The target is a histidine kinase from Actinomycetes.

Target sequence: MDRVAVGRVFIVDDSEPFRAVARALLESGGYQVVGDAGTGAEALAGVPEAGPDVVLLDIALPDMDGFSVCRALRRTAPDATVVFCSVRDAEHYGDAVERSSAAGFLPKSTLSAAALALIVARRAERR

Starting minibinder sequence: SEAKRRALLRALEILAPYLLPEEKPIHERYKAMLRAYEDFTPEEEQALGAFLRKVVMRHKEAAQ

The two are predicted to dock like this:
């Protein structure tokens, strides 16, 4: 038995089809999806109330960029681990992901509960 | 679990309008397996995830 991905996840992405697929993949791997949001503003309001362990955060949102959301969440939900998610590869963003307080980056094409859990586990090891 | 099965079924239903004609048979097979509470092998679970990601990513690329 591989490590079961356990935790509470909040999904932020402007695509309802993507949010549905992400929920299905993460829940089948052991996560509990405790909320979702289609905009940065909705995420900033919803994440503190839902109290997730992990926020899966799209960089490209209709009202603000995900780097700005990540910075704001450090103030309002400091216990939540942020993992960026994008249709683009991390190289597209230069060193912005590394300079952020996020735990890592996950291309949307490879999303799985196991891939997310690996990123989260690597962040915990650096403490 | 029942929540996992329902989430997978909902994702398949949301993606139905975006399928290519050749994807319809496998999509119906996955729905039938979930509705029948059939166990998926690890390989089948991986294939279902890959299928879901492929369809949703094609849709997002078309929307861009």
């Amino acid at each position: 038995m591989d490590r079961v991905a356990v935790g509470r996840v909040f999904i932020v992405d402007d695509s309802e089809p993507f949010r549905a697929v992400a929920r299905a993949l993460l829940e089948s791997g052991g996560y509990q999806v405790v909320g979702d949001a289609g905009t940065g503003a909705e995420a900033l309001a919803g994440v503190p109330e839902a109290g997730p362990d992990v926020v899966l955060l799209d960089i490209a949102l209709p009202d603000m960029d995900g780097f700005s959301v990540c910075r704001a969440l450090r103030r309002t939900a400091p216990d939540a681990t942020v993992v960026f998610c994008s249709v683009r590869d991390a190289e597209h963003y230069g060193d912005a992901v590394e300079r952020s307080s996020a735990a890592g980056f996950l291309p949307k094409s490879t999303l799985s509960a196991a891939a997310l859990a690996l990123i989260v586990a690597r962040r915990a090891e650096r403490r | 679990s029942e929540a996992k099965r329902r989430a997978l079924l909902r994702a398949l239903e949301i993606l139905a309008p975006y399928l290519l004609p050749e994807e319809k048979p496998i999509h119906e097979r996955y729905k039938a397996m979930l509705r029948a509470y059939e166990d998926f092998t690890p390989e089948e679970e991986q294939a279902l995830g890959a299928f879901l990601r492929k369809v949703v990513m094609r849709h997002k690329e078309a929307a861009q």

All structures and binding outcomes here are computed from modelled interfaces rather than measured.

Trial 1 changes A to M at position 7, which is predicted to make the binder far less potent at binding than the starting design. In the binder's first helix, A7 rests against target A24. With methionine, no reliable binding pose emerges, which suggests that the helices sit too close here for a long side chain.

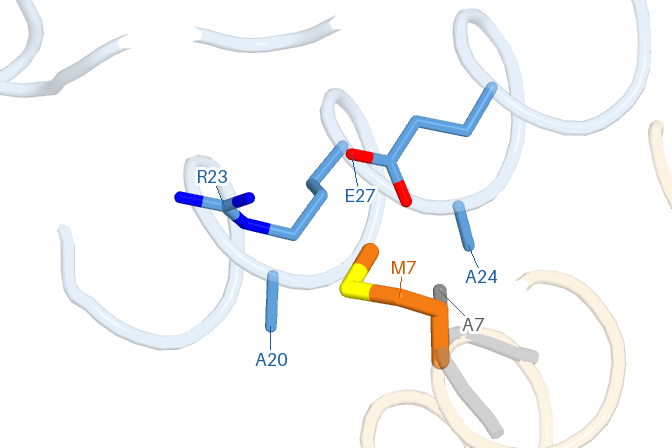
A to M at position 7, overlaid on the earlier pose, with the old side chain gray, the new one orange and target A20, R23, A24 and E27 blue. Each close-up shows one of several predicted models, with close polar atoms joined by dashes; the description keeps to bonds found in a majority of the models.

Trial 2 is R to F at position 53; relative to the starting design, predicted binding deteriorates. From the binder's third helix, R53 touches target L25 and S109 and hydrogen bonds to the backbone of target S109 and L111. A phenyl ring cannot donate such bonds, which may be why the variant has no well-defined pose.

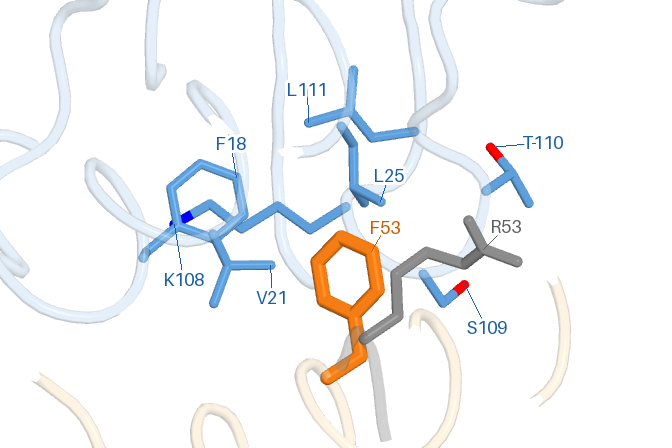
R to F at position 53, near target L25, S109 and L111.

If you change R to E at position 29, as in trial 3, predicted binding goes down. R29, in the binder's second helix, has no consistent contact with the target, yet reversing its charge leaves the pose uncertain. The contacts do not explain this.

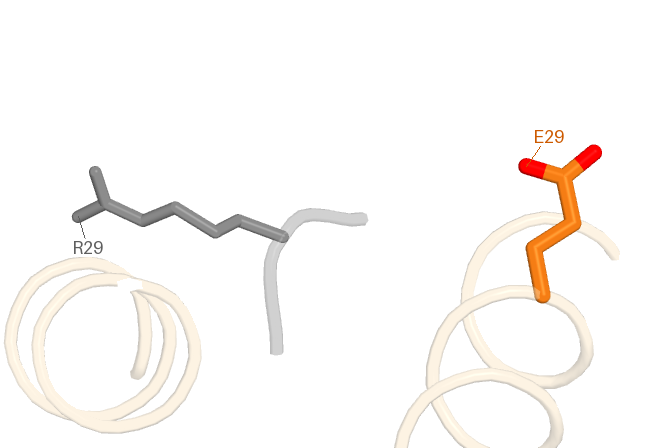
R to E at position 29, overlaid on the earlier pose, with no target residue close enough to show.

Trial 4 pairs K to S at position 4 with I to N at position 14, and is expected to weaken binding. In the first helix, K4 lies against target S28 and I14 against target P17. The double mutant cannot be placed reliably, and neither mutation can be blamed alone. The starting design remains the best design so far.

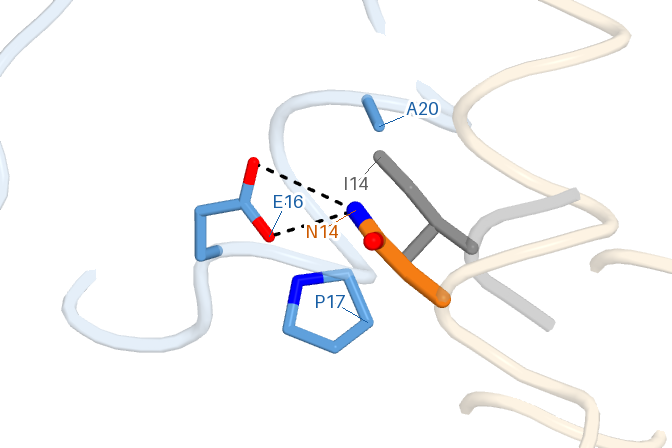
I to N at position 14, near target E16, P17 and A20.

Trial 5 is A to R at position 63; predicted binding improves. The alanine, at the end of the third helix, has no steady partner, whereas arginine forms a salt bridge with target D14. Binder I14 also gains contact with target A20. A positive charge probably suits the acidic loop around D14, and the mutation is carried forward.

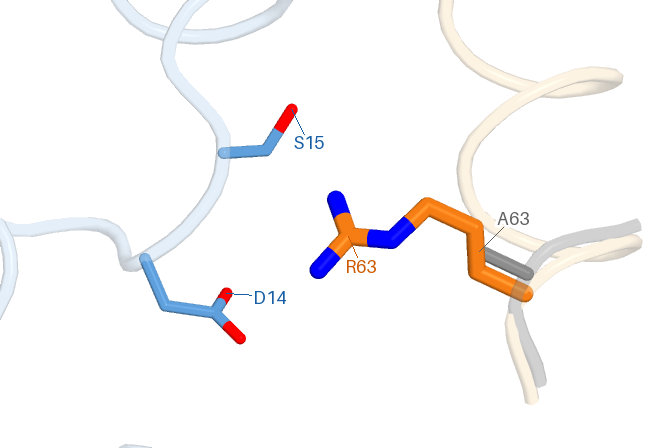
A to R at position 63, beside target D14 and S15.

If you change M to G at position 57, as in trial 6, predicted binding falls far below that of the best design so far. M57, in the third helix, packs against target V87 and K108, and glycine keeps neither contact. Both the lost packing and glycine's tendency to loosen helices may contribute.

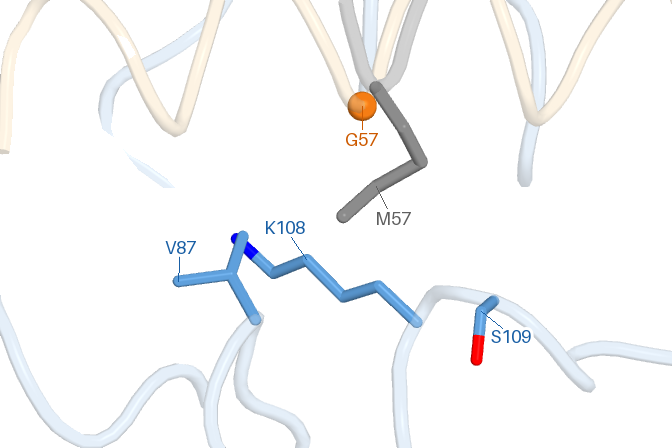
M to G at position 57, near target V87, K108 and S109.

Trial 7, L to Q at position 8, is predicted to make the binder far more potent at binding. Leucine in this first-helix position touches target A24, while glutamine hydrogen bonds to target S28, whose hydroxyl plausibly favors a polar partner. Elsewhere, binder R10 gains a salt bridge with target E16, binder I14 shifts from target A20 toward E16, binder R53 gains packing with target S109, and binder Y18 leaves target P17. Q8 is kept alongside R63.

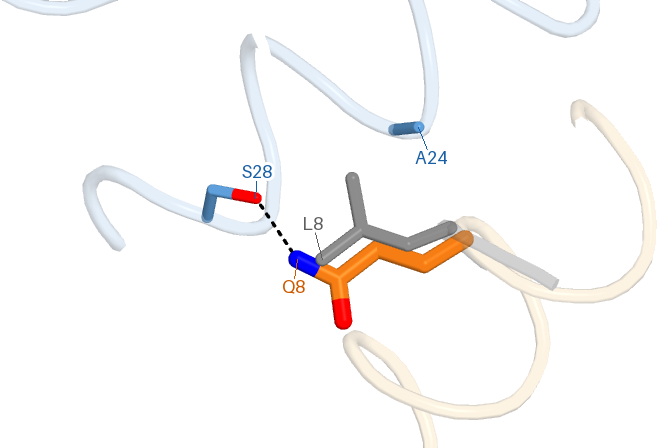
L to Q at position 8, beside target A24 and S28.

Trial 8 is P to K at position 17; relative to the best design so far, predicted binding deteriorates sharply. The binder's own P17, in the first helix, makes no lasting contact with the target, and the lysine variant has no dependable pose. Proline may help shape the binder's backbone, but the contacts offer no explanation.

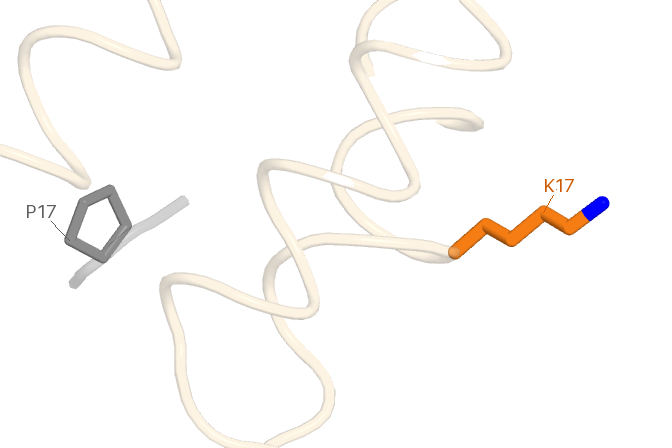
P to K at binder position 17, overlaid on the earlier pose, with no target residue near enough to draw.

If you change L to H at position 52, as in trial 9, predicted binding goes down steeply. Both side chains reach from the third helix to target V21, and binder Y18 regains target P17. Keeping a contact is evidently not enough: a polar, rigid ring probably matches valine's methyl groups less well than leucine does.

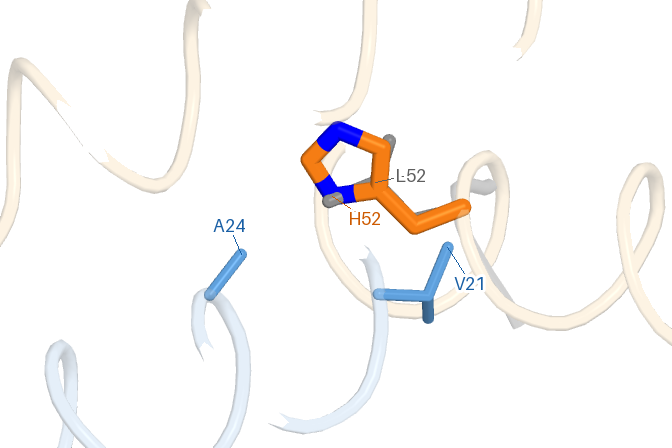
L to H at position 52, near target V21 and A24.

Trial 10, A to R at position 3, is expected to leave binding about as strong as before. Near the start of the first helix, alanine only grazes target E27. Arginine forms a salt bridge with it and touches target Q32, but also approaches the positive target R23. Attraction and repulsion may cancel, and the mutation is not kept.

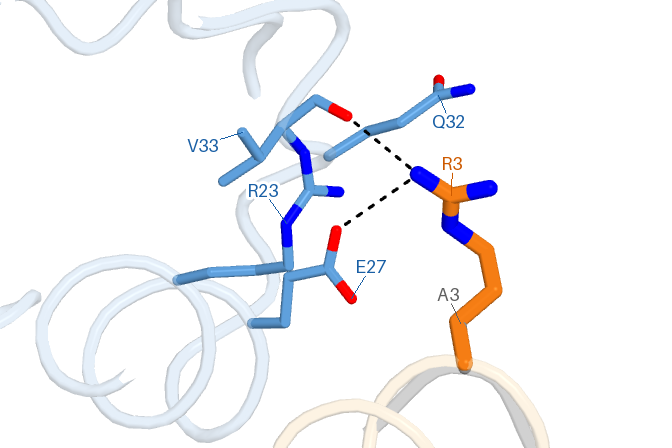
A to R at position 3, among target R23, E27, Q32 and V33.

Trial 11 combines G to L at position 49 with K to E at position 60; predicted binding improves. Both sit in the third helix. Where glycine hardly reaches target L25, leucine packs against L25 and S28. Binder K60 has a salt bridge with target D13 but lies near the like-charged target K108. E60 reverses this, pairing with K108 at the price of sitting near D13, and it hydrogen bonds to target S15 while retaining contact with target F18.

Meanwhile, binder I14, Y18 and R63 recover their contacts with target A20, P17 and D14, respectively, and binder R53 loses its hold on target S109 and T110. Added hydrophobic packing, better polar pairing or both could account for the gain. The mutations are not tested separately, and both are carried forward.

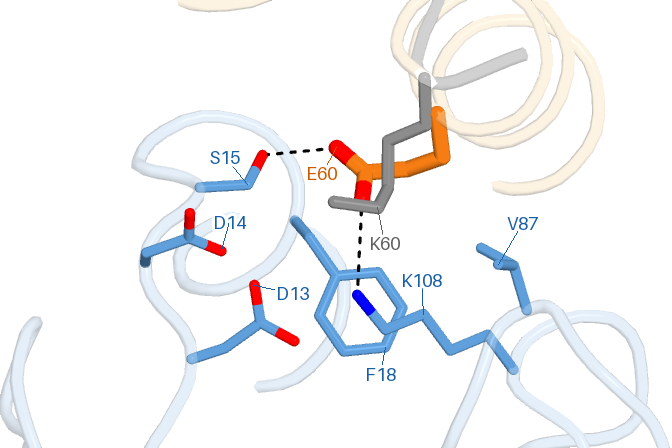
K to E at position 60, among target D13, S15, F18 and K108.

If you change A to S at position 3, as in trial 12, predicted binding stays about where it is. Serine, like alanine, merely brushes target E27, and a new hydrogen bond from binder Q64 to target R88 brings no evident benefit. Position 3 appears to be a tolerant edge of the interface, and alanine stays.

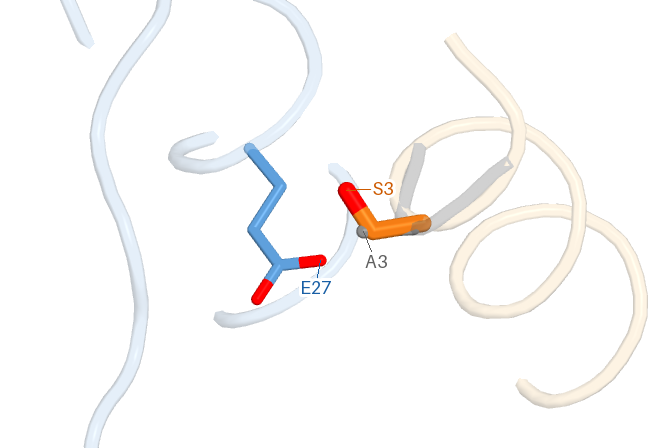
A to S at position 3, beside target E27.

Trial 13, L to K at position 15, is predicted to leave the binder far less potent at binding than the best design so far. L15, in the first helix, sits against target V21. Lysine touches both V21 and target P17, while binder I14 loses target A20. The likely cost is pulling a charged group out of water onto a nonpolar surface.

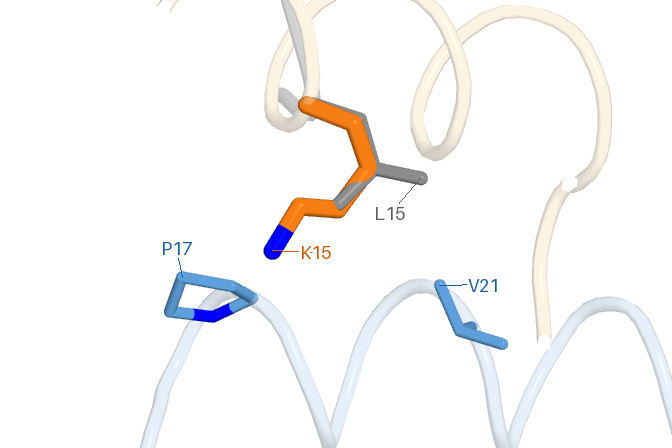
L to K at position 15, near target P17 and V21.

Trial 14 is I to V at position 14; predicted binding is essentially unchanged. Isoleucine contacts target E16, P17 and A20, and the shorter valine gives up only E16. That bit of packing seems dispensable, but with no gain from the change, I14 stays.

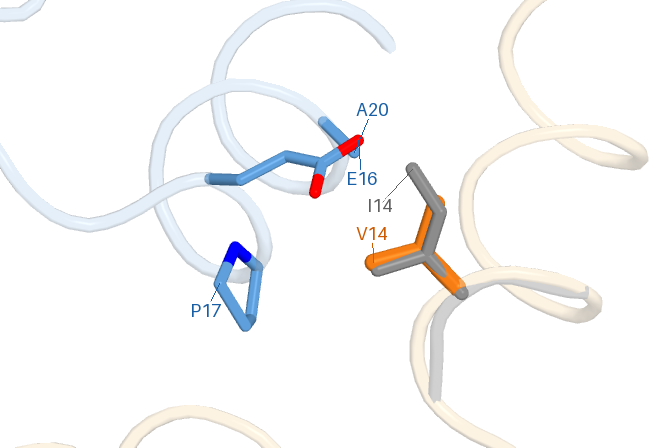
I to V at position 14, near target E16, P17 and A20.

If you change A to V at position 11, as in trial 15, predicted binding goes down. Either residue meets target A20 and V21 from the first helix. With valine, binder L15, L49 and R53 gain contacts, but binder K4 loses target S28 and binder A7 loses target R23 and A24. The extra bulk may lever the start of the helix away from the target.

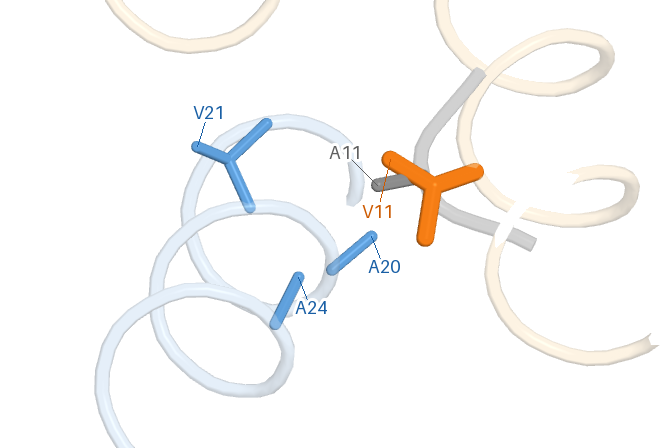
A to V at position 11, facing target A20, V21 and A24.

Trial 16 joins L to Y at position 52 with R to K at position 63, and is expected to make binding far weaker. Tyrosine keeps leucine's contact with target V21 and adds target A24. Lysine loses arginine's salt bridge and only skims target D14 and S15. Crowding by the ring or the lost bridge could be responsible, and this trial alone cannot separate them.

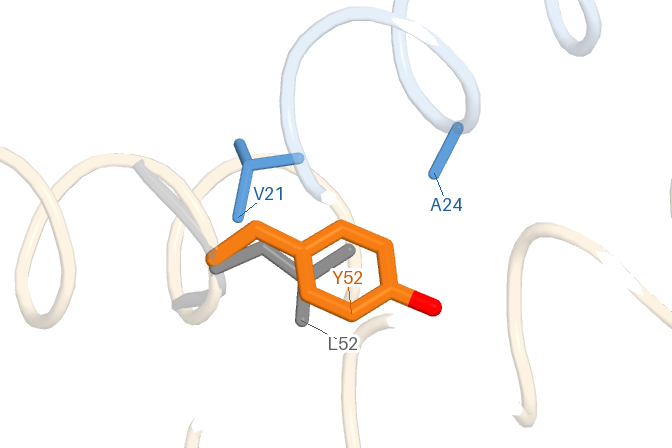
L to Y at position 52, near target V21 and A24.

Trial 17 is A to G at position 7 with E to K at position 45; predicted binding deteriorates greatly. Beforehand, A7 nestles against target R23 and A24, and E45, in the third helix, lightly touches target S28. Afterward, the complex has no convincing arrangement. Lost packing, a more flexible helix and the charge reversal are all possible causes.

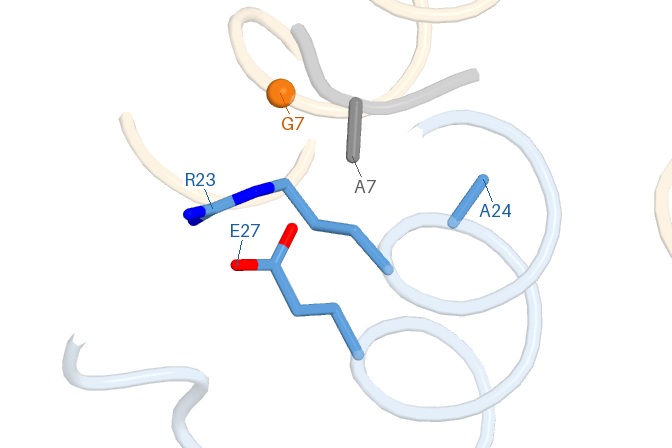
A to G at position 7, overlaid on the earlier pose, near target R23, A24 and E27.

If you change only R to K at position 63, as in trial 18, predicted binding holds roughly steady. The salt bridge with target D14 again gives way to a glancing contact with D14 and S15, so a nearby positive charge may be enough. This points to the tyrosine at position 52 as the main problem in trial 16. R63 is retained.

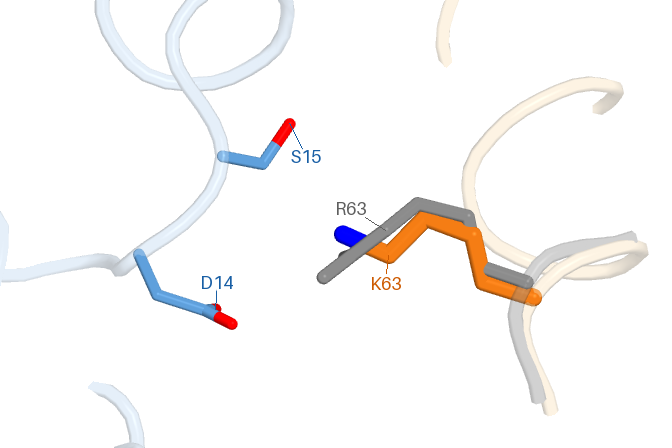
R to K at position 63, beside target D14 and S15.

Trial 19, I to R at position 14, is predicted to leave the binder about equally potent at binding. Arginine loses isoleucine's contact with target P17, but still lies along target E16 and A20 and forms a salt bridge with E16. The charge pair may offset the lost packing, and the mutation is not adopted.

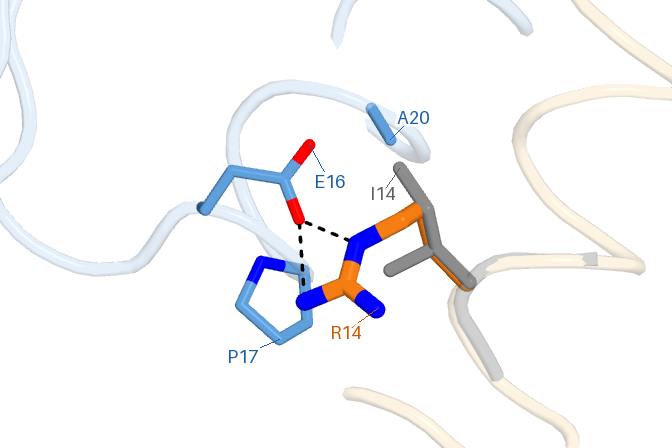
I to R at position 14, near target E16, P17 and A20.

The best design overall is that of trial 11, which ranks far above the start in predicted binding. It carries L to Q at position 8, G to L at position 49, K to E at position 60 and A to R at position 63.

Final sequence: SEAKRRAQLRALEILAPYLLPEEKPIHERYKAMLRAYEDFTPEEEQALLAFLRKVVMRHEEARQ

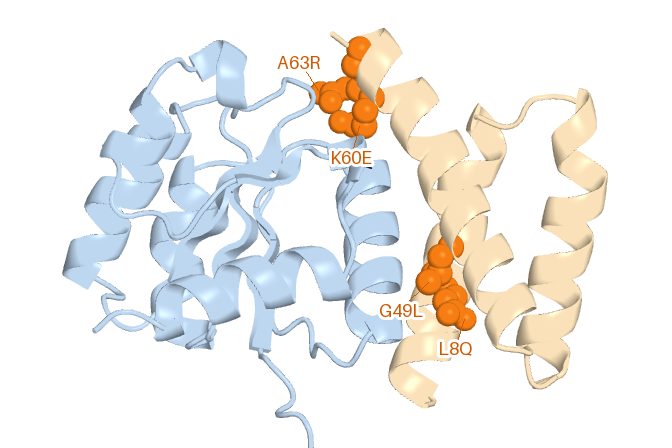
The whole final complex, with the target pale blue, the binder pale orange and the side chains that differ from the start as orange spheres.

The predictions favor a binder whose first and third helices cover the target's nonpolar patch around V21 with closely fitting side chains. That means alanine at binder positions 7 and 11, leucine at 15 and 52, and methionine rather than glycine at 57, beside target K108. Binder V56 also sits on this patch, though it is never varied.

Around that core, they favor matched polar partners: glutamine at 8 for target S28, arginine at 53 for the backbone of target L111, and arginine or lysine at 63 near target D14. Leucine at 49 and glutamate at 60, facing target L25 and K108, are favored as a pair. Binder position 3 tolerates serine or arginine, and position 14 valine or arginine.

The predictions argue against added bulk at 7 or 11, lysine at 15, polar rings at 52 and phenylalanine at 53. They also favor keeping the binder's P17 and R29, even though neither steadily touches the target.